# Mutating a minibinder against a ribonucleotide reductase ATP-cone domain

The target is the ATP-cone domain of the vitamin B12-dependent ribonucleoside-diphosphate reductase from Pyrococcus furiosus. The site is a largely helical surface where hydrophobic and charged side chains mingle.

Target sequence: EKVMKRDGRIVPFDESRIRWAVQRAMWEVGIRDEKKLDEVVKSIVQRINELYDGKIPHIENIQDIVELELMRAGLFEVAKAYILYRKKKAEIR

Starting binder, 64 residues: SIEEYKREKREYRRRLRRLLRRFLESTDKEEKRRLLKEALEALVMIARLSIAIQEAEAARAASQ

A model of the two together, with the target as the first chain:
């Protein structure tokens, strides 16, 4: 399981980085629900596997999936916070 | 061609961003369901194009 970074590097897929990013977005909007966090992370990983099974997703593809799965789970303000965070990181680069 | 795949991927990513923006703006439950279905369909196309681009680039590099 690998991921392609924006600069073309291929690194190991790390589910905990996805979890941390979602958790941070949840904390930013005042949500402290570990069960919901675990459910969303599981659905994100499942979607990645469905779409890329055995292939290497680009980091931006993973981030798009995170946004969709947050919206599907009804976590609309969390999704907004995650999107804003992506924009802020892109601008610093 | 790789450039054609990249152009199509950009078009689907623009569509995805638009669909998700409309999703967040919508207050209609049925519209939200439809927008998510369309967004997932765009994600499928983006994934297929991303894989095709990676495979084409790898094949080109291997021939050098």
């Amino acid at each position: 399981e690998k991921v392609m970074k924006r600069d073309g590097r291929i690194v190991p897929f790390d589910e905990s980085r996805i979890r941390w990013a979602v958790q941070r977005a949840m904390w930013e909007v005042g949500i402290r629900d570990e069960k919901k966090l675990d459910e969303v992370v599981k659905s994100i990983v499942q979607r990645i596997n469905e779409l890329y099974d055995g292939k290497i997703p680009h980091i931006e593809n993973i981030q798009d999936i995170v946004e969709l799965e947050l919206m599907r789970a009804g976590l609309f303000e969390v999704a907004k916070a995650y999107i804003l965070y992506r924009k802020k990181k892109a601008e610093i680069r | 061609s790789i450039e054609e795949y990249k152009r199509e991927k950009r078009e689907y990513r623009r569509r995805l961003r638009r669909l998700l923006r409309r999703f967040l703006e919508s207050t209609d439950k049925e519209e939200k369901r439809r927008l998510l279905k369309e967004a997932l369909e765009a994600l499928v196309m983006i994934a297929r194009l991303s894989i095709a681009i990676q495979e084409a680039e790898a094949a080109r590099a291997a021939s050098q």

The binder's first helix meets the target's acidic E60, D64 and E67, then its nonpolar M71 and F76. The second runs past target R72 and R47, over L68, I65, L51 and Y52, to a loop holding K55 and I56.

Every structure and effect on binding here is computed, not measured. Each candidate is made from the best design so far.

## L40E, L43I

Q: On the second helix, binder L40 rests against target R47, and binder L43 against I65 and L68. Is binding weaker or stronger with L40E and L43I?

A: Neither, by prediction, so the starting design stays. E40 forms a salt bridge with target R72, and I43 keeps the leucine's partners. The new charge pair may offset packing lost at target L51 and Y52.

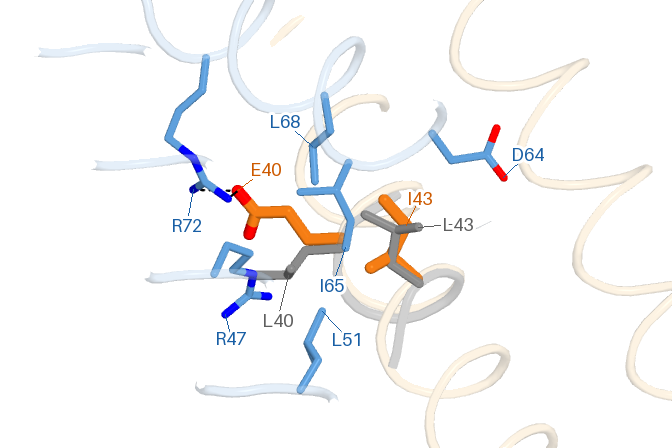
L43I and L40E near target R47, I65, L68 and R72, with old side chains gray, new ones orange and target residues blue. In every panel, a dashed line is a polar contact in that particular model; the text follows the consensus of the predictions, so the two can differ.

## E8R, L20M, R48A, Q54R

Q: Binder L20 touches target M71, and binder Q54 hydrogen-bonds to the target's I56 backbone; E8 and R48 have no steady partners. How would these mutations change engagement?

A: Modelled engagement is about unchanged, and none is kept. M20 extends to target E67 and L68, while R54 retains the backbone bond and reaches M4. The added contacts bring no evident gain.

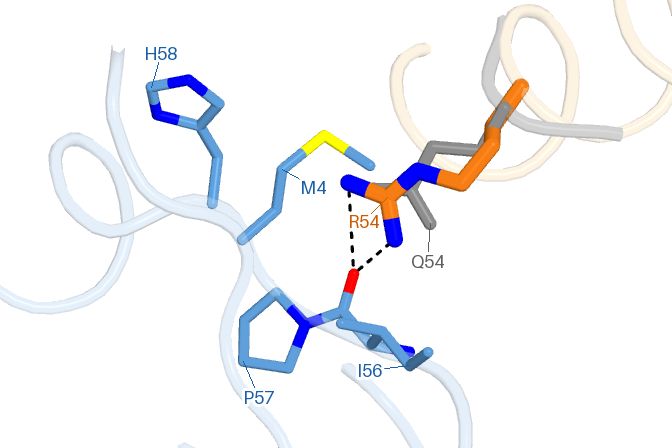
Q54R beside target M4 and I56.

## L40K, Q54M, E55Q

Q: Binder L40, Q54 and E55 meet target R47, the I56 backbone and K55, respectively. Would these replacements disrupt binding?

A: Yes, predicted binding weakens, and they are dropped. K40 pairs with target E50 but sits near positive R47. M54 loses the hydrogen bond and Q55 the salt bridge, so any of the three could contribute.

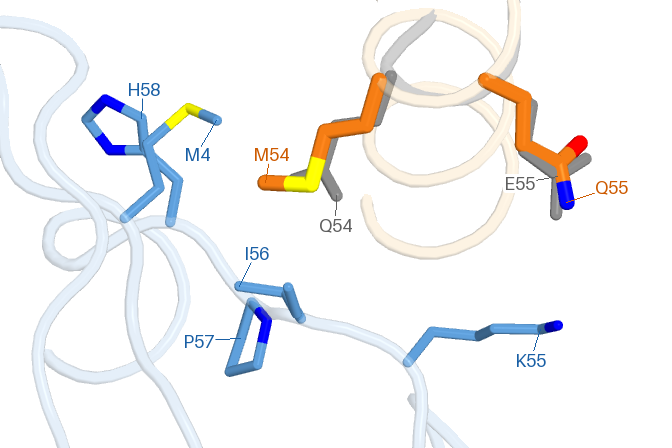
Q54M and E55Q near target M4, K55 and I56.

## K9Y, A47I, I51D

Q: Binder K9 grazes target N61, A47 nestles against target L51 and Y52, and I51 lies on target Y52 and K55. Before ordering this candidate, should we expect binding to suffer?

A: Yes, badly in the prediction, so it is discarded. Y9 makes only glancing contact, and D51 trades packing for a salt bridge with target K55. I47 keeps its partners while neighbouring binder residues lose some, suggesting that its bulk displaces the helix.

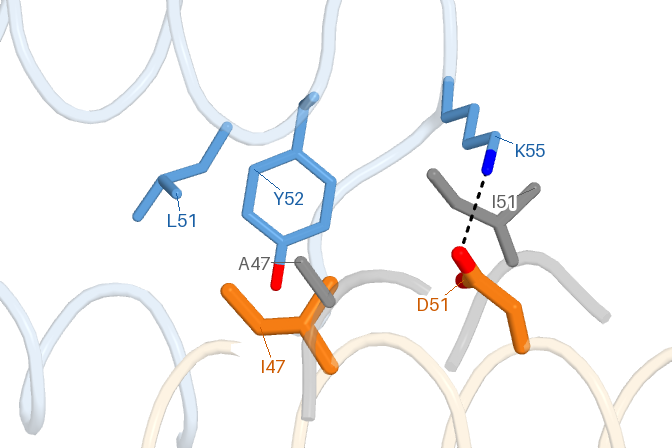
A47I and I51D against target L51, Y52 and K55.

## I2A, L36M

Q: Binder I2 has no lasting contact, while L36 leans on target R72. Should these mutations go into affinity maturation?

A: They are optional: computed binding hardly moves, and neither is carried forward. M36 spreads onto target L68 and M71, but binder R17 and E55 lose their salt bridges, perhaps cancelling any benefit.

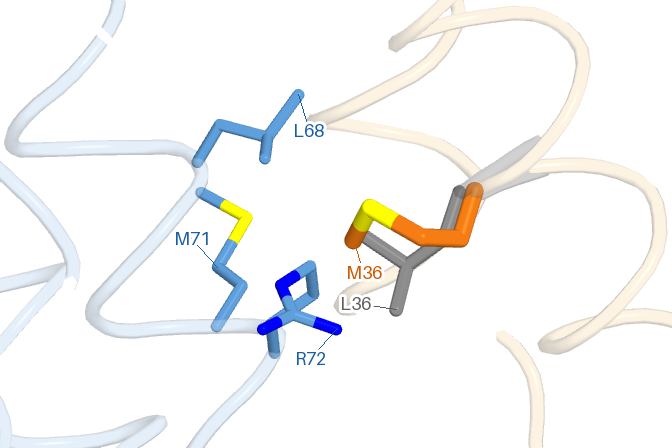
L36M beside target L68, M71 and R72.

## K9S, K32I, A47M

Q: Binder K9 and K32 skim target N61 and F76, respectively, and A47 sits against target L51 and Y52. Does this candidate improve on the best design so far?

A: No, predicted binding declines sharply, and it is set aside. The binder cannot be placed reliably, leaving its contacts unknown. Crowding at position 47 is again a possible cause.

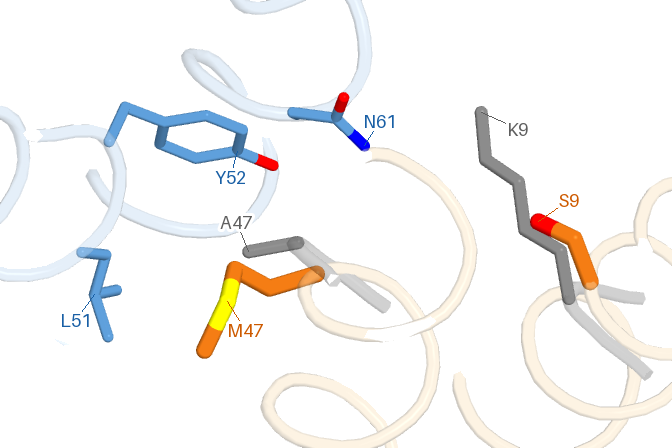
A47M and K9S with target L51, Y52 and N61.

## L40K, Q54R, S63A

Q: Binder L40 contacts target R47, Q54 bonds to the target's I56 backbone, and S63 has no regular partner. Weaker or stronger with these mutations?

A: Weaker, as modelled, so none is kept. R54 preserves the backbone bond, while K40 touches target L68 and puts positive charge beside R47. Since Q54R was tolerated earlier, repulsion at position 40 is the likelier explanation.

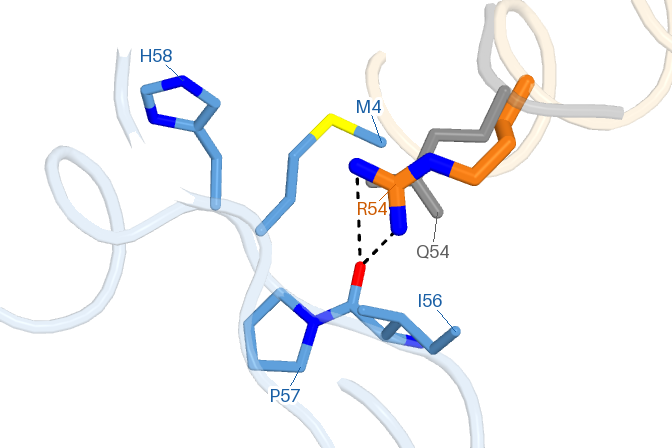
Q54R near target M4, I56 and H58.

## K32H, L36E, S50K

Q: Binder K32 brushes target F76, L36 rests on target R72, and S50 hydrogen-bonds to target N61. What would these mutations do to engagement?

A: They leave predicted engagement similar and are not adopted. H32 settles against target F76, and E36 forms a salt bridge with R72. K50 gives up the N61 bond for contact with target H58, so gains and losses may balance.

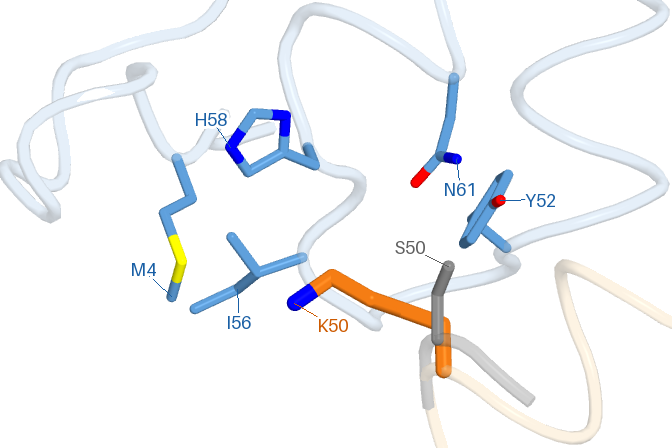
S50K among target Y52, H58 and N61.

## L16Y, R17Y, L43Y, V44L

Q: Binder L16 touches target D64, and R17 pairs with target D64 and E67. Binder L43 covers target I65 and L68, and V44 meets target L51. Would these mutations disturb binding?

A: Yes, computed binding falls, and they are dropped. Each tyrosine finds hydrogen bonding, including Y43 with target Y52, but the R17 salt bridges vanish and L44 scarcely reaches target L51. The new bonds apparently cannot repay the lost charge pairing and fit.

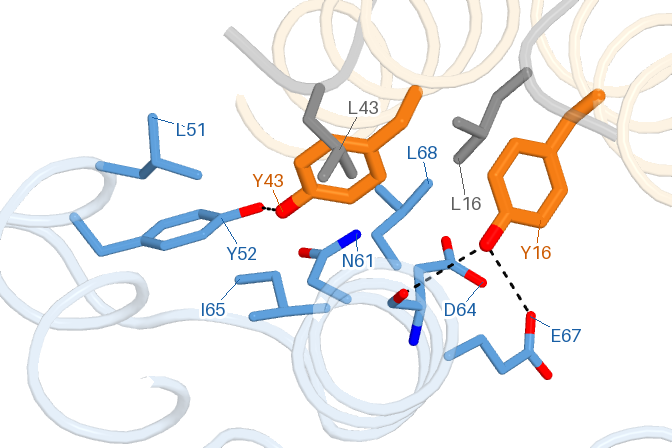
L43Y and L16Y near target Y52, D64, E67 and L68.

## A39Y, L40I, Q54W

Q: Binder A39 just reaches target L68, while binder L40 and Q54 meet target R47 and the I56 backbone. Before this candidate is ordered, do its mutations look harmful?

A: Yes, predicted binding suffers greatly, and it is discarded. No dependable binding arrangement emerges, so contacts cannot explain the loss. The large aromatic rings may simply lack room.

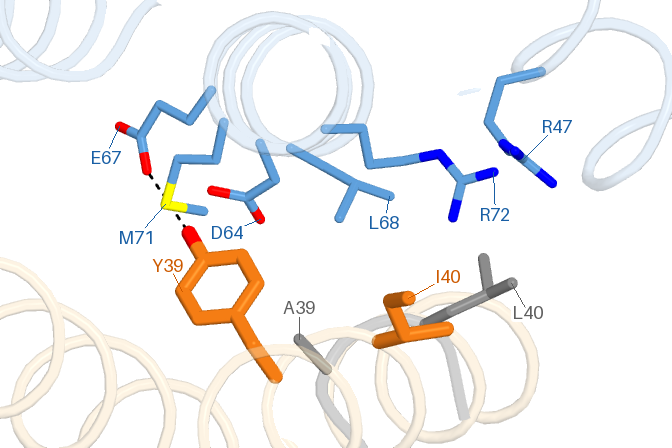
A39Y and L40I with target R47, L68 and R72.

## K9Y, L20M

Q: On the first helix, binder K9 lightly touches target N61, and L20 lies against target M71. Do K9Y and L20M belong in affinity maturation?

A: Yes, they boost predicted binding, and this becomes the best design so far. Y9 hydrogen-bonds to target E60 and N61, while flexible M20 spans target E67, L68 and M71. Both plausibly secure the helix, but each appeared earlier in a candidate that brought no gain, so neither earns sole credit.

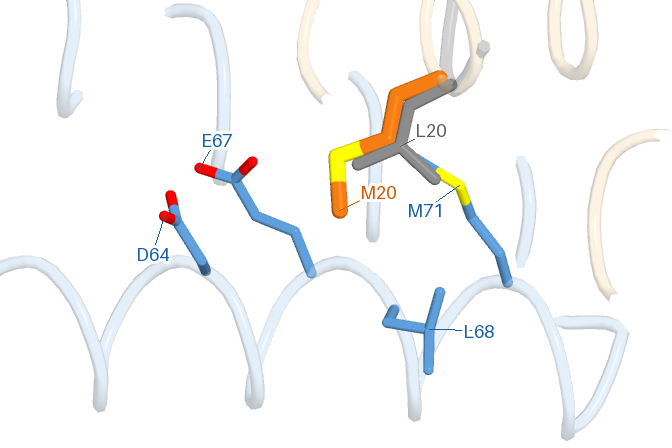
L20M against target E67, L68 and M71.

## E8R, K29P, L40E, L43N

Q: Binder L40 now touches target R47 and L68, and L43 covers target I65 and L68; E8 and K29 lack steady contacts. Is binding improved over the best design so far?

A: No, modelled binding is on a par, and nothing is adopted. E40 pairs with target R47 and R72 but approaches negative E69, and polar N43 loses target I65. These effects may cancel.

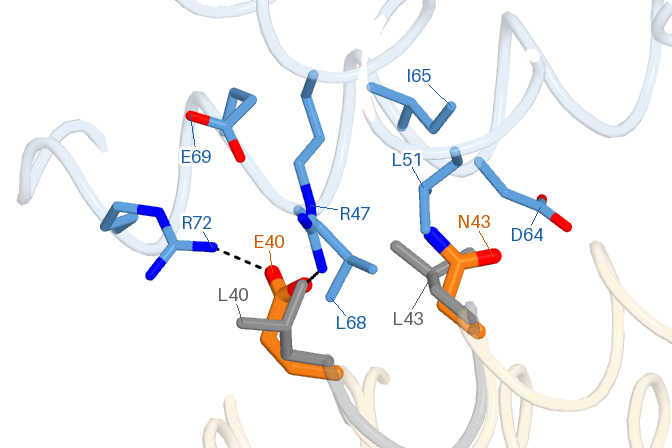
L40E and L43N near target R47, L68, E69 and R72.

## E11R, L19N, L40E, M45R

Q: Of these binder residues, only L40 consistently meets the target, at R47 and L68. Is the mutated binder weaker or stronger?

A: Neither, in the prediction, so the best design so far stands. E40 again pairs with target R72, which binder L36 stops touching. The other new residues make no steady contact, probably explaining their tolerance.

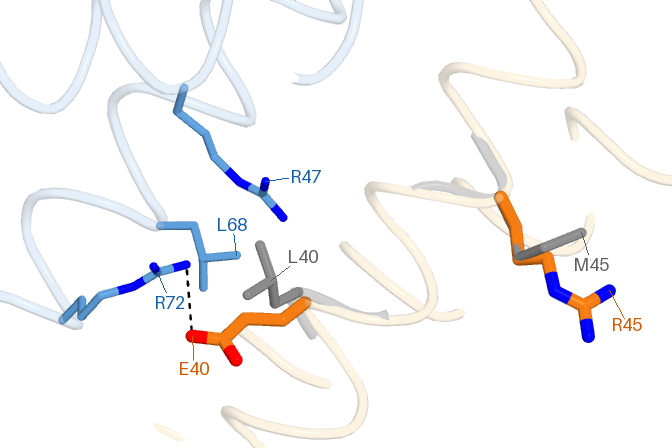
L40E and M45R with target R47, L68 and R72.

## L24V, A39W, L43I, V44Y

Q: Binder L24 lies against target M71, F76 and K80, and A39 grazes target L68. Binder L43 covers target I65 and L68, and V44 meets target L51. How would these mutations alter engagement?

A: They weaken computed engagement severely and are dropped. Shorter V24 hardly reaches the target. W39 occupies target L68 and M71 while binder M20 loses both, suggesting that the ring pushes it aside. I43 and Y44 still touch target L68 and L51, respectively.

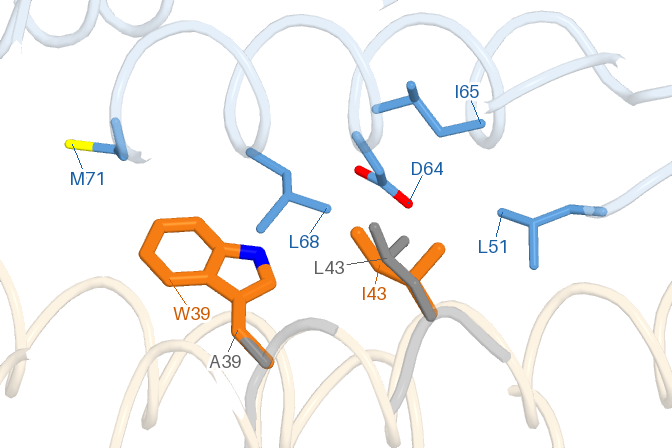
L43I and A39W beside target D64, L68 and M71.

## R13H, L40D, L49N

Q: Binder R13 forms salt bridges with target E60 and D64 but lies near target R86. Binder L40 touches target R47 and L68, and L49 has no steady partner. Would these mutations disrupt binding?

A: No, they slightly enhance predicted binding, and all are carried forward. H13 hydrogen-bonds to target D64, and D40 pairs with target R47 and R72. Better charge matching, including less repulsion from R86, may explain the modest gain.

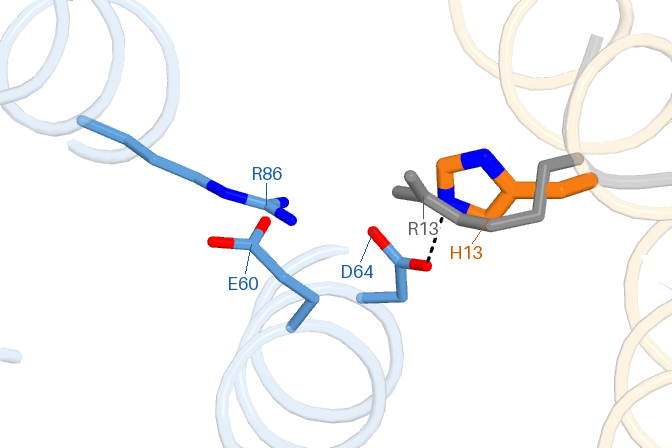
R13H near target E60, D64 and R86.

## R17E, L36S, D40K, A47H

Q: Binder R17 pairs with target D64 and E67, and D40 with target R47 and R72. Binder L36 touches target L68 and R72, and A47 meets target L51 and Y52. Before placing an order, should we expect these mutations to hurt?

A: Yes, modelled binding deteriorates drastically, and they are discarded. The binder's placement is too uncertain to assign contacts. Reversing complementary charges probably hurts, as may enlarging position 47.

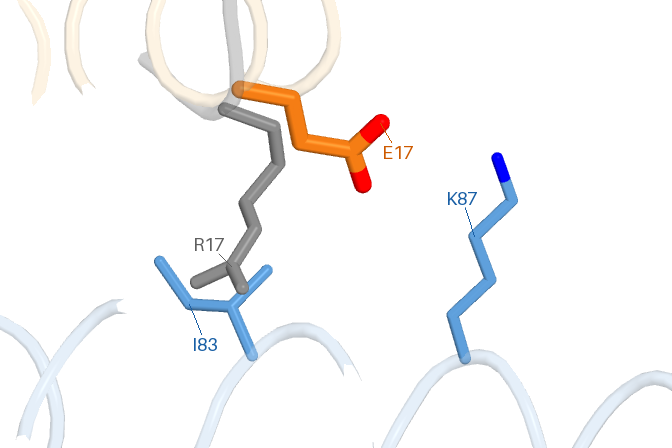
R17E near target I83 and K87, with the old binder laid onto the new pose.

## M20V, A39L, D40L, A47W

Q: Binder M20 spans target D64, E67, L68 and M71, and A39 touches target L68. Binder D40 pairs with target R47 and R72, and A47 abuts target L51 and Y52. Should these mutations enter affinity maturation?

A: No, they greatly undermine predicted binding and are dropped. V20 retains only target M71, and the salt bridges from binder positions 17 and 40 disappear. L39 and W47 keep their partners, but their bulk may shift the helices.

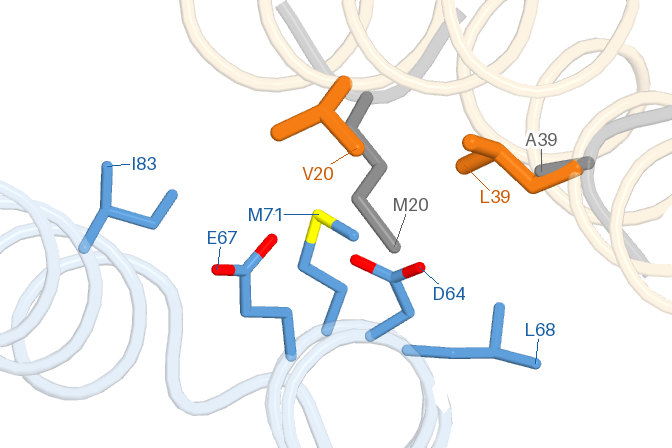
M20V and A39L with target E67, L68 and M71.

## L35Y, I46V, R48S, Q54K

Q: Binder I46 skims target Y52 and N61, and Q54 bonds to the target's I56 backbone; L35 and R48 have no lasting contacts. Does this version bind better than the best design so far?

A: Yes, predicted binding improves slightly, and the mutations are kept. K54 exchanges the backbone bond for packing against target M4, V46 grazes target N61, and Y35 and S48 find no steady partners. These contacts do not clearly explain the gain.

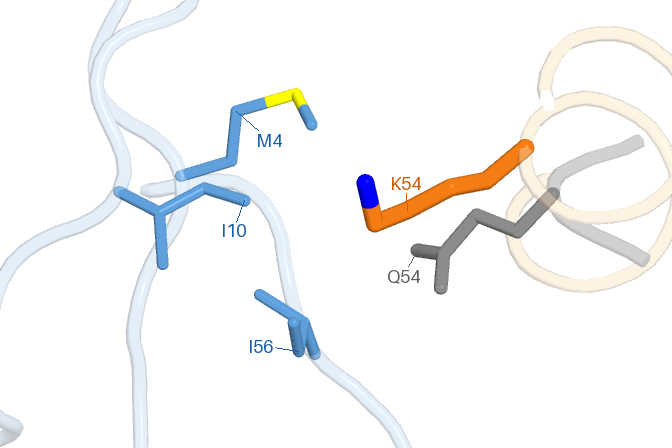
Q54K beside target M4, I10 and I56.

## The resulting design and what the target wants

The best design overall carries K9Y, R13H, L20M, L35Y, L40D, I46V, R48S, L49N and Q54K. It is predicted to bind far better than the start, with a confidently modelled interface.

Final sequence: SIEEYKREYREYHRRLRRLMRRFLESTDKEEKRRYLKEADEALVMVASNSIAIKEAEAARAASQ

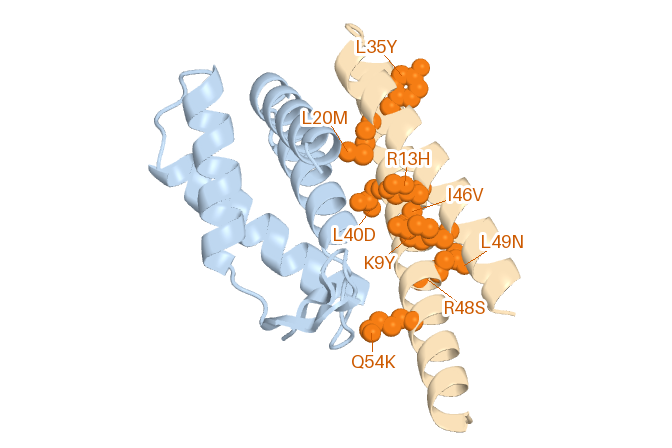
The final complex, with the target pale blue, the binder pale orange and side chains that differ from the start as orange spheres.

On the binder's first helix, the predictions favor hydrogen-bonding Y9 and H13 facing target N61 and D64, and positive R17 paired with target D64 and E67. Hydrophobic M20, F23 and L24 then cover the target patch formed by L68, M71 and F76.

On the second helix, they favor moderately sized nonpolar residues at 43, 44 and 51, over target L51, Y52, I65 and L68. Binder position 40 suits an acid facing target R47 and R72: aspartate accompanies a slight gain, and glutamate is tolerated. Binder K54 and E55 complete the interface at target M4 and K55.

The predictions argue against lysine at binder position 40, replacing R17, and enlarging A39 or A47. Every candidate with a larger residue at either alanine fares far worse, suggesting that the helix needs to lie close to the target there. Because the mutations always come in groups, these preferences remain inferences from recurring patterns.